Fitting a nanobody to an acidic sheet

A protein surface that mixes carboxylates with exposed hydrophobic side chains poses an awkward chemical problem. Burying the greasy patches is favorable, but any charged group covered along with them loses water and needs a new partner. The target here, a cytosolic protein from Bacillaceae, offers such a surface across several strands and their neighboring loops. The binder is a nanobody.

Target sequence: MNRFKKQCETSDNHKEPELRTRYYKANFQQVFQTVEKILGTDPSVTVVSISSEHGEISAETHDGIPAFLVVTVITLRPYETAVDILLSSEKFYIAGAYPIIKNKVSDLYSKLGESLPAAGSGKYGN

Starting nanobody: QVQLVESGGGLVQAEGSLRLSCLVSGDTSRVFYLGWYRQAPGKQREFVARITSFGAIRYADSVRGRFTISKDNSKKTLYLQMGSLQPEDTAVYYCRLRSYNDYWGQGTQVTVSS

Computed backbone of the complex, before any changes:
């Protein structure tokens, strides 16, 4: 069944290169704190939960298309930390939600890249 | 509203295999991903593997190549096939369902003897 996509998620195997999981040359705490700061200082974002134990922050986004955000931070090696982003809209939009939520995902990666040294993308994909 | 029940744990010798199952009951209409975590005595719970609703898979580096996550939507069951088990894999393994809410099972013990 083909529907307008209301969810955008990153993955190592994502067909769209800009949505492949991004890796940073930083430890867990450095990456996680950067995500917290970016989300905590964005007036269009309301943080719902922060779990450093599970490497996860969830939030509601309110600009444009309201959506639910889950950011996952997973350290694979010292100074190799992956960030995955999932953004899901509940509502139907006539113009289609996907281009807008995809841009929000890309924007979050762009902000992370301003603060953290890159270590690649899609590293463990086929 | 969601319940998770793990099974398949037990005692196995090093280099052995086990398959864990997690039966999901309740409302699964908005599942973002399912996953496995583990907690060894005296350690924090750590990520093992996850699979998203679209089938994207991620493993912890320590289990890549040895463990396989899969799901069977018709049986509402998440699996973790664990091969080449080592004593360091000894832990309680937890099933997790992430939706708008965060659900965890009660865990199943895996013990790998040398």
């Amino acid at each position: 069944m083909n529907r307008f996509k209301k969810q955008c998620e990153t993955s190592d195997n994502h067909k769209e290169p800009e949505l492949r999981t991004r890796y940073y040359k930083a430890n867990f705490q450095q990456v996680f704190q950067t995500v917290e700061k970016i989300l905590g200082t964005d007036p269009s974002v309301t943080v719902v939960s922060i779990s450093s134990e599970h490497g996860e922050i969830s939030a509601e986004t309110h600009d444009g298309i309201p959506a639910f955000l889950v950011v996952t931070v997973i350290t694979l090696r010292p100074y190799e930390t992956a960030v995955d982003i999932l953004l899901s809209s509940e509502k139907f939009y006539i113009a289609g939600a996907y281009p807008i939520i995809k841009n929000k995902v890309s924007d979050l990666y762009s902000k992370l890249g301003e603060s953290l040294p890159a270590a690649g993308s899609g590293k463990y994909g086929n | 509203q969601v319940q998770l029940v793990e099974s398949g744990g037990g005692l196995v010798q090093a280099e052995g295999s086990l398959r864990l199952s997690c039966l999901v009951s309740g409302d699964t209409s908005r599942v973002f991903y399912l996953g496995w975590y583990r907690q060894a005595p005296g350690k924090q719970r750590e990520f093992v593997a996850r699979i998203t609703s679209f089938g994207a898979i991620r493993y912890a580096d320590s289990v890549r190549g040895r463990f396989t996550i899969s799901k069977d939507n018709s049986k509402k069951t998440l699996y973790l096939q664990m091969g080449s088990l080592q004593p360091e894999d000894t832990a309680v393994y937890y099933c997790r369902l992430r939706s708008y809410n965060d659900y965890w099972g009660q865990g199943t013990q895996v013990t790998v003897s040398s």

All structures and changes in binding described here are computed, and none has been measured. Residues are numbered sequentially along each chain, without an antibody numbering scheme.

In the starting model, the nanobody's F32 in CDR1 rests on the target's F68, V70 and L86. Its CDR2 lies against the target's E9 and D84, and its CDR3 reaches the target's E56 and E90. Each mutant is made from, and compared with, the best design so far.

The first mutant is F54->N + A56->G, both in CDR2, and the predicted outcome is a gain of affinity. The binder's F54 lies against the target's Q7 and E9, whereas asparagine keeps the contact with E9 and adds a hydrogen bond to it. An amide plausibly suits a carboxylate better than a phenyl ring does. Position 56 only grazes the target's E9 and S11, as either alanine or glycine. The edits cannot be credited separately, and both are carried forward.

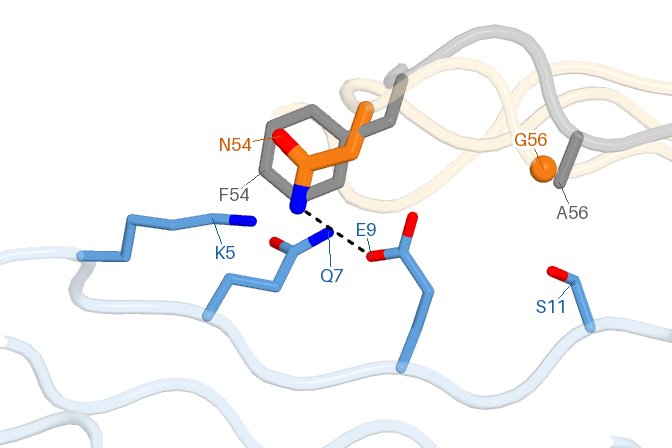
F54->N + A56->G near the target's Q7, E9 and S11, with old side chains in gray, new ones in orange and target residues in blue. Here and below, any dashes link polar atoms that lie close in one sampled model; the text follows the consensus of the predictions, so the two can differ.

For R98->I + Y100->F, in CDR3, the predicted binding outlook is strongly negative. The binder's R98 forms a salt bridge with the target's E56 and a hydrogen bond with S58, and isoleucine can make neither. Phenylalanine keeps the ring that Y100 sets against the target's F68, without the hydroxyl. The mutant cannot be placed reliably on the target, so blaming the lost charge is only an inference.

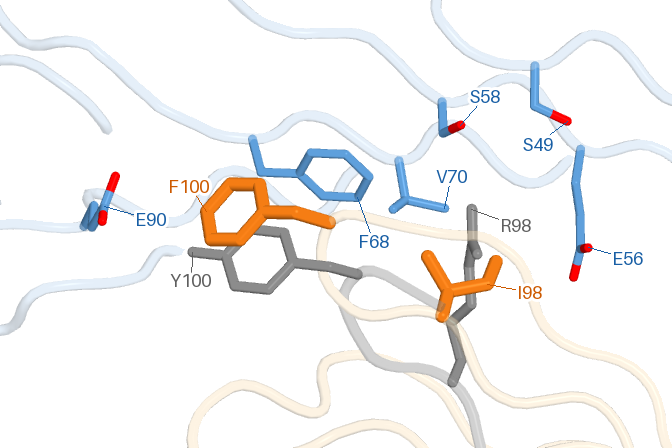
R98->I + Y100->F with the target's E56, S58, F68 and E90.

R96->G + Y100->G probably impairs binding severely. The binder's R96 also pairs with the target's E56, so this mutant strips CDR3 of both a salt bridge and the ring that touches the target's F68. Glycines may make the loop floppier as well. No dependable model of the complex emerges, and the pair is dropped.

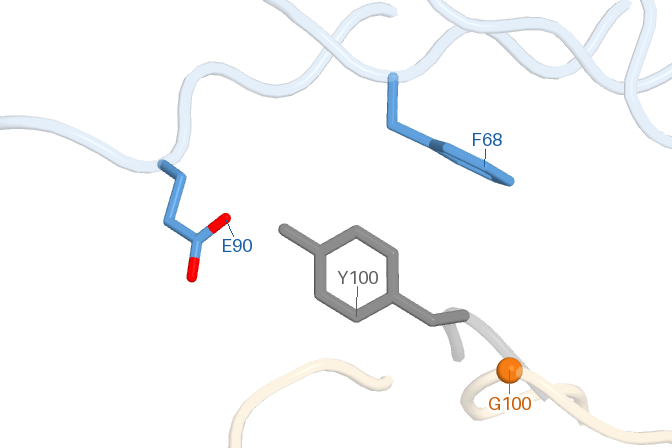
Y100->G laid onto the earlier design's pose, beside the target's F68 and E90.

With F32->Y in CDR1, the binder's hold is expected to loosen greatly. Both rings sit against the target's F68, L86 and S88, so the contacts do not explain the loss. A hydroxyl may be costly to bury in this largely hydrophobic spot, at least with these neighbors around it. Phenylalanine stays.

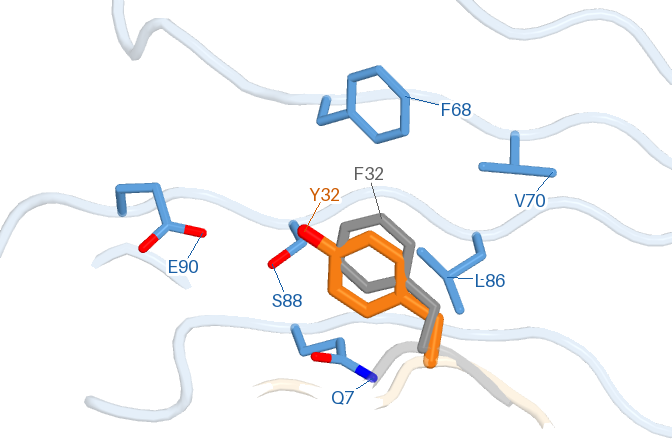
F32->Y among the target's F68, V70, L86 and S88.

Once N54->K + G56->F is introduced, predicted affinity falls steeply. The binder's N54 hydrogen bonds to the target's E9, and G56 just brushes E9 and S11. Lysine might seem a natural partner for glutamate, but the mutant has no trustworthy bound arrangement. The larger side chains may crowd this turn of CDR2, or the turn may need glycine's backbone freedom.

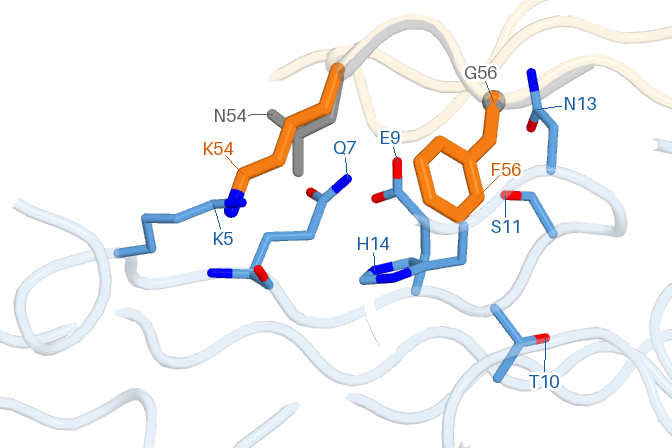
N54->K + G56->F laid onto the earlier design's pose, near the target's Q7, E9, S11 and H14.

For R58->L, the computed call is worse. This CDR2 arginine forms salt bridges with the target's D12 and D84, hydrogen bonds to T21 and Y23, and leans on I74. Leucine is shorter and uncharged, and only skims D12, Y23, I74 and D84. Losing that polar network is the likely cost, and the arginine is kept.

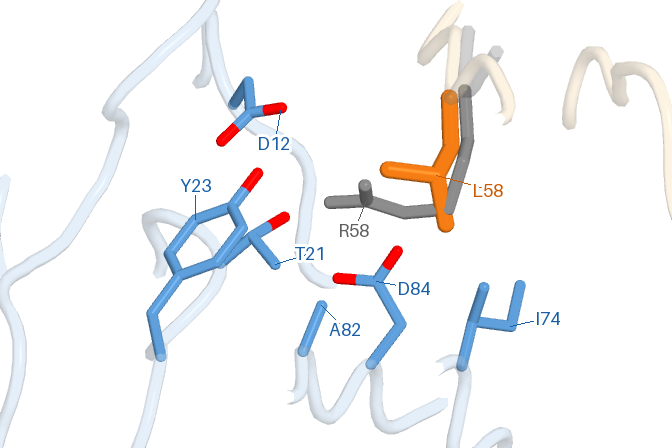
R58->L with the target's D12, T21, Y23, I74 and D84.

Next comes R50->E, with a large predicted loss of affinity. The binder's R50, in CDR2, hydrogen bonds to the target's T72 and forms a salt bridge with D84. Glutamate would bring a negative charge toward that aspartate. Repulsion and the missing bridge could both contribute, although there is no reliable complex to inspect.

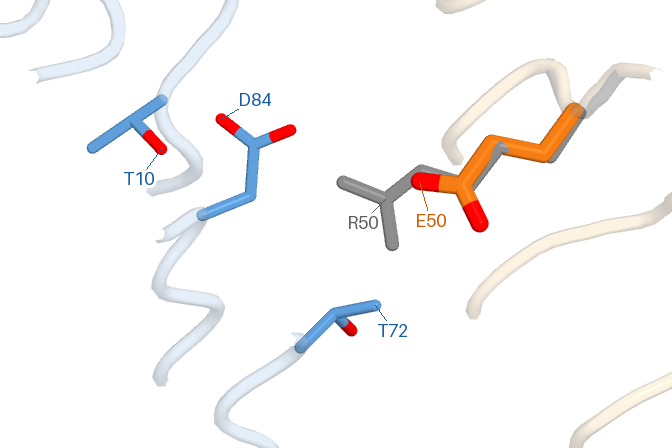
R50->E laid onto the earlier design's pose, facing the target's T72 and D84.

The modelled outlook for T52->S is strongly positive. Serine keeps this CDR2 position's hydrogen bond to the target's E9, but lacks threonine's methyl group and no longer presses against the glutamate. Elsewhere, the binder's Y33 trades a hydrogen bond with the target's E56 for contact with L86. Removing a little bulk may let the binder settle more comfortably on the sheet. This becomes the best design so far, with S52 joining N54 and G56.

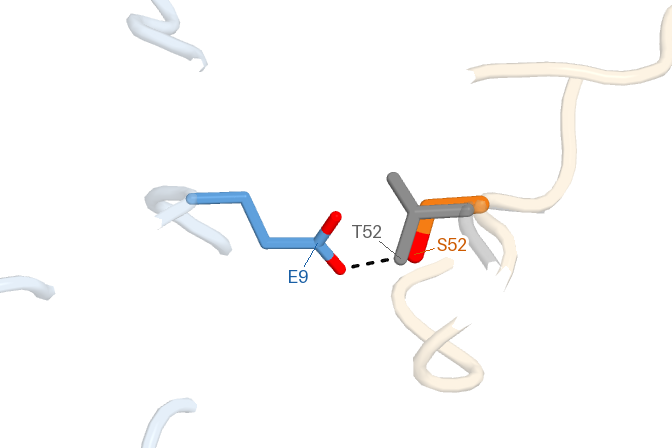
T52->S beside the target's E9.

F32->L + Y33->G is predicted to weaken binding sharply. The binder's F32 covers the target's F68, V70, L86 and S88, and Y33 now helps cover L86. Leucine is hydrophobic but smaller than phenylalanine, and glycine offers no side chain. The mutant finds no convincing placement, perhaps because too little of CDR1 is left to bury this patch.

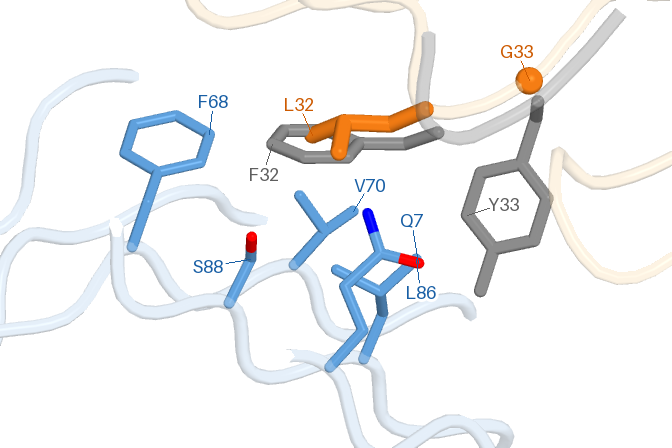
F32->L + Y33->G with the target's F68, V70, L86 and S88.

Provided G56->R is present, the predicted hold becomes much looser. Where glycine hardly meets the target, arginine lies against the target's E9, S11 and H14 and hydrogen bonds to S11 and H14. Meanwhile, the binder's N54 stops packing against E9. The new contacts look attractive, but they may come at the price of distorting the CDR2 turn. Glycine stays.

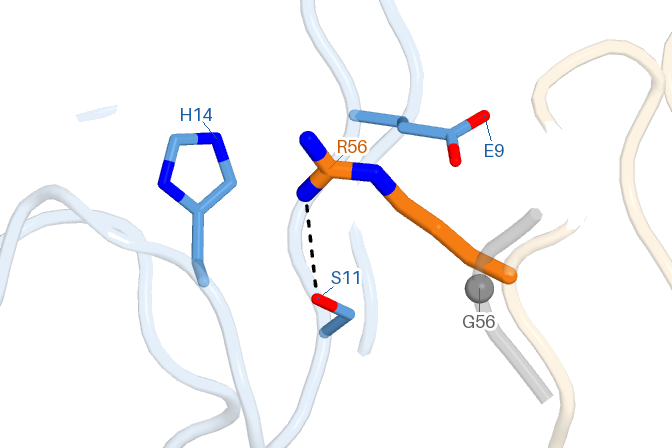
G56->R near the target's E9, S11 and H14.

With R98->Y + Y100->F introduced, computed affinity drops. The binder's Y98 rests on the target's E56 and V70, giving up arginine's salt bridge to E56 and hydrogen bond to S58. Its F100 still touches the target's F68 but loses E90. The binder's N54 picks up a hydrogen bond to the target's E9, and its D102 no longer sits close to the like-charged E56. These gains apparently do not repay the lost contacts, and neither edit is kept.

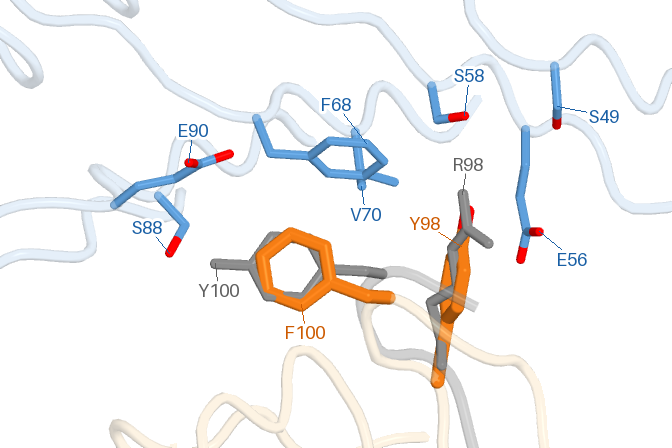
R98->Y + Y100->F with the target's E56, S58, V70, F68 and E90.

The predicted verdict on R50->Y + G56->K is far worse. Tyrosine could in principle replace the binder's R50 against the target's T72, but it cannot form the salt bridge with D84. Lysine puts a long side chain where G56 skims the target's E9 and S11. The bound arrangement is uncertain, and either edit could be responsible.

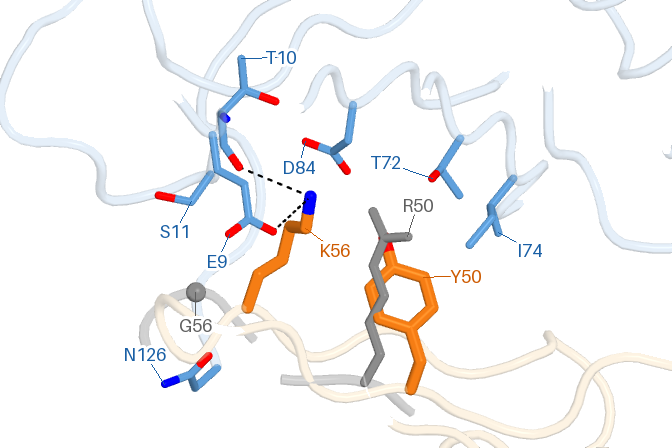
R50->Y + G56->K with the target's E9, S11, T72 and D84.

For R50->G alone, the predicted outcome is a large loss of affinity, again without a dependable complex. Glycine removes the contacts with the target's T72 and D84 and introduces no opposing charge. This suggests that the arginine is valuable in itself, and that repulsion is not needed to explain the earlier glutamate result.

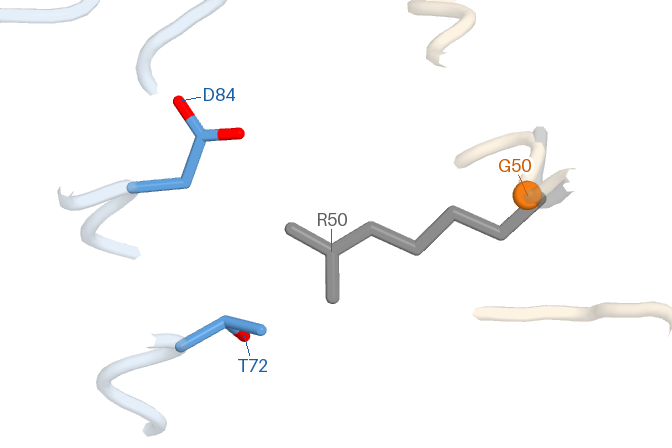
R50->G laid onto the earlier design's pose, opposite the target's T72 and D84.

The expected outlook for F32->Y + Y100->N is roughly neutral. The binder's Y32 keeps the target's F68, L86 and S88 but loses V70, while N100 keeps F68 and loses E90. Tyrosine at 32 was predicted to be very costly earlier, so its effect seems to depend on context. The smaller residue at 100 may make room for it, but S52 has also arrived since then. The best design so far is unchanged.

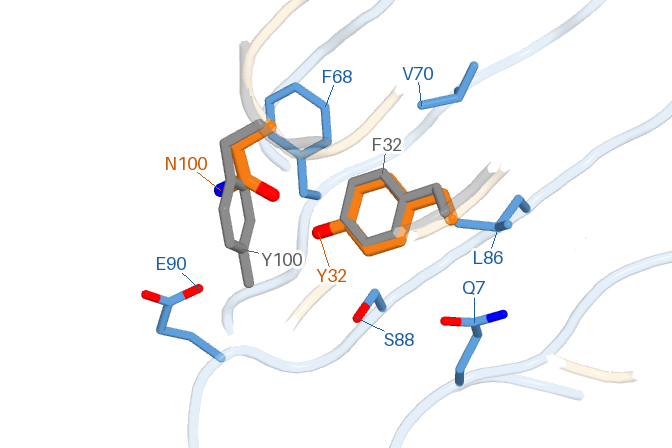
F32->Y + Y100->N with the target's F68, V70, L86 and E90.

R30->E + G56->K probably harms binding a great deal. The binder's R30, in CDR1, sits near the target's positively charged K6, so reversing its charge looks reasonable. But it also hydrogen bonds to the target's S88 and the backbone of S89, and glutamate makes no lasting contact at all. The binder's K56 touches the target's S11, and N54 gains a hydrogen bond to E9. Since arginine at 56 is predicted to be damaging by itself, the loss cannot be pinned on position 30.

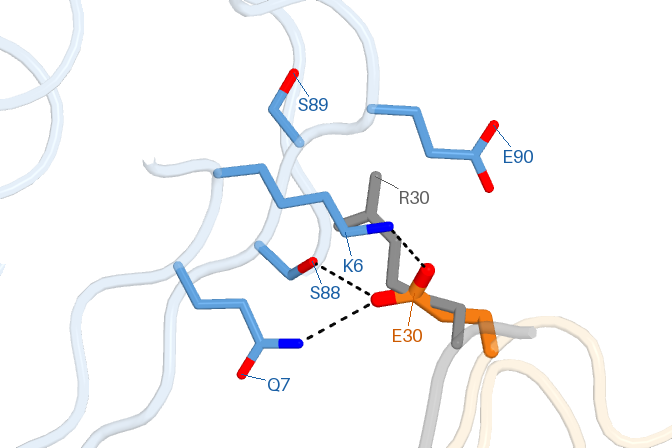
R30->E near the target's K6, S88 and S89.

With S52->G + Y100->N in place, the binder's hold is predicted to tighten. Glycine gives up serine's hydrogen bond to the target's E9, but the binder's S53 now bonds to E9 through both side chain and backbone, and the backbone of N54 joins in. Clearing position 52 may let the loop close around the carboxylate. In CDR3, N100 stays against the target's F68 and hydrogen bonds to E90, which Y100 only touched. Both edits are kept, and neither can claim the gain alone.

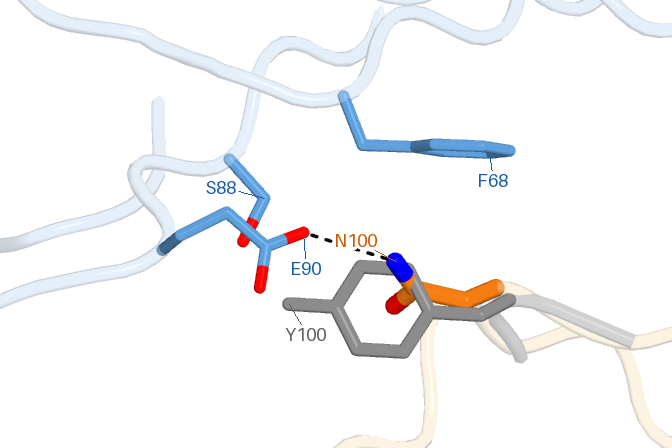
Y100->N beside the target's F68, S88 and E90.

That mutant is the best design overall. It differs from the start by T52->G + F54->N + A56->G + Y100->N, and is predicted to bind far better, with a confidently modelled interface.

Final nanobody: QVQLVESGGGLVQAEGSLRLSCLVSGDTSRVFYLGWYRQAPGKQREFVARIGSNGGIRYADSVRGRFTISKDNSKKTLYLQMGSLQPEDTAVYYCRLRSNNDYWGQGTQVTVSS

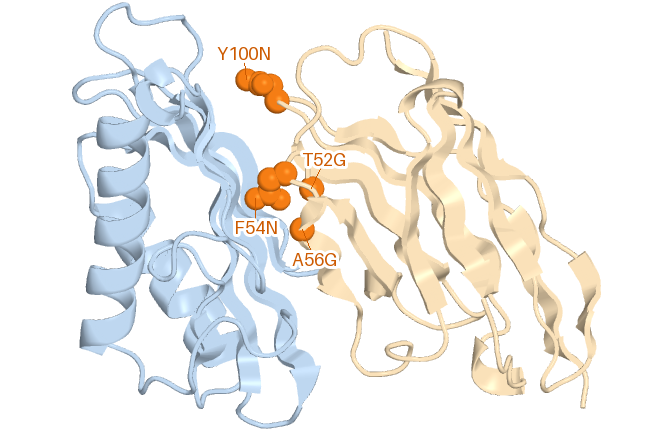
The final complex, with the target in pale blue, the binder in pale orange and the side chains that differ from the start as orange spheres.

The predictions favor a binder that meets this target's acids in different ways. The target's D84 and D12 call for the binder's arginines at 50 and 58, and the target's E56 appears to want those at 96 and 98, although these were only changed alongside position 100. The target's E9 is best served by a compact CDR2 turn, with glycines at 52 and 56 and hydrogen bonds from S53 and N54. The hydrophobic patch around the target's F68, V70 and L86 suits the binder's F32, supported by Y33, while asparagine is enough at 100 to reach the target's F68 and E90. On these predictions, the things to avoid are replacing the arginines that pair with acids, shrinking the CDR1 aromatics together, and putting a large side chain at 56, even a positive one that makes new contacts.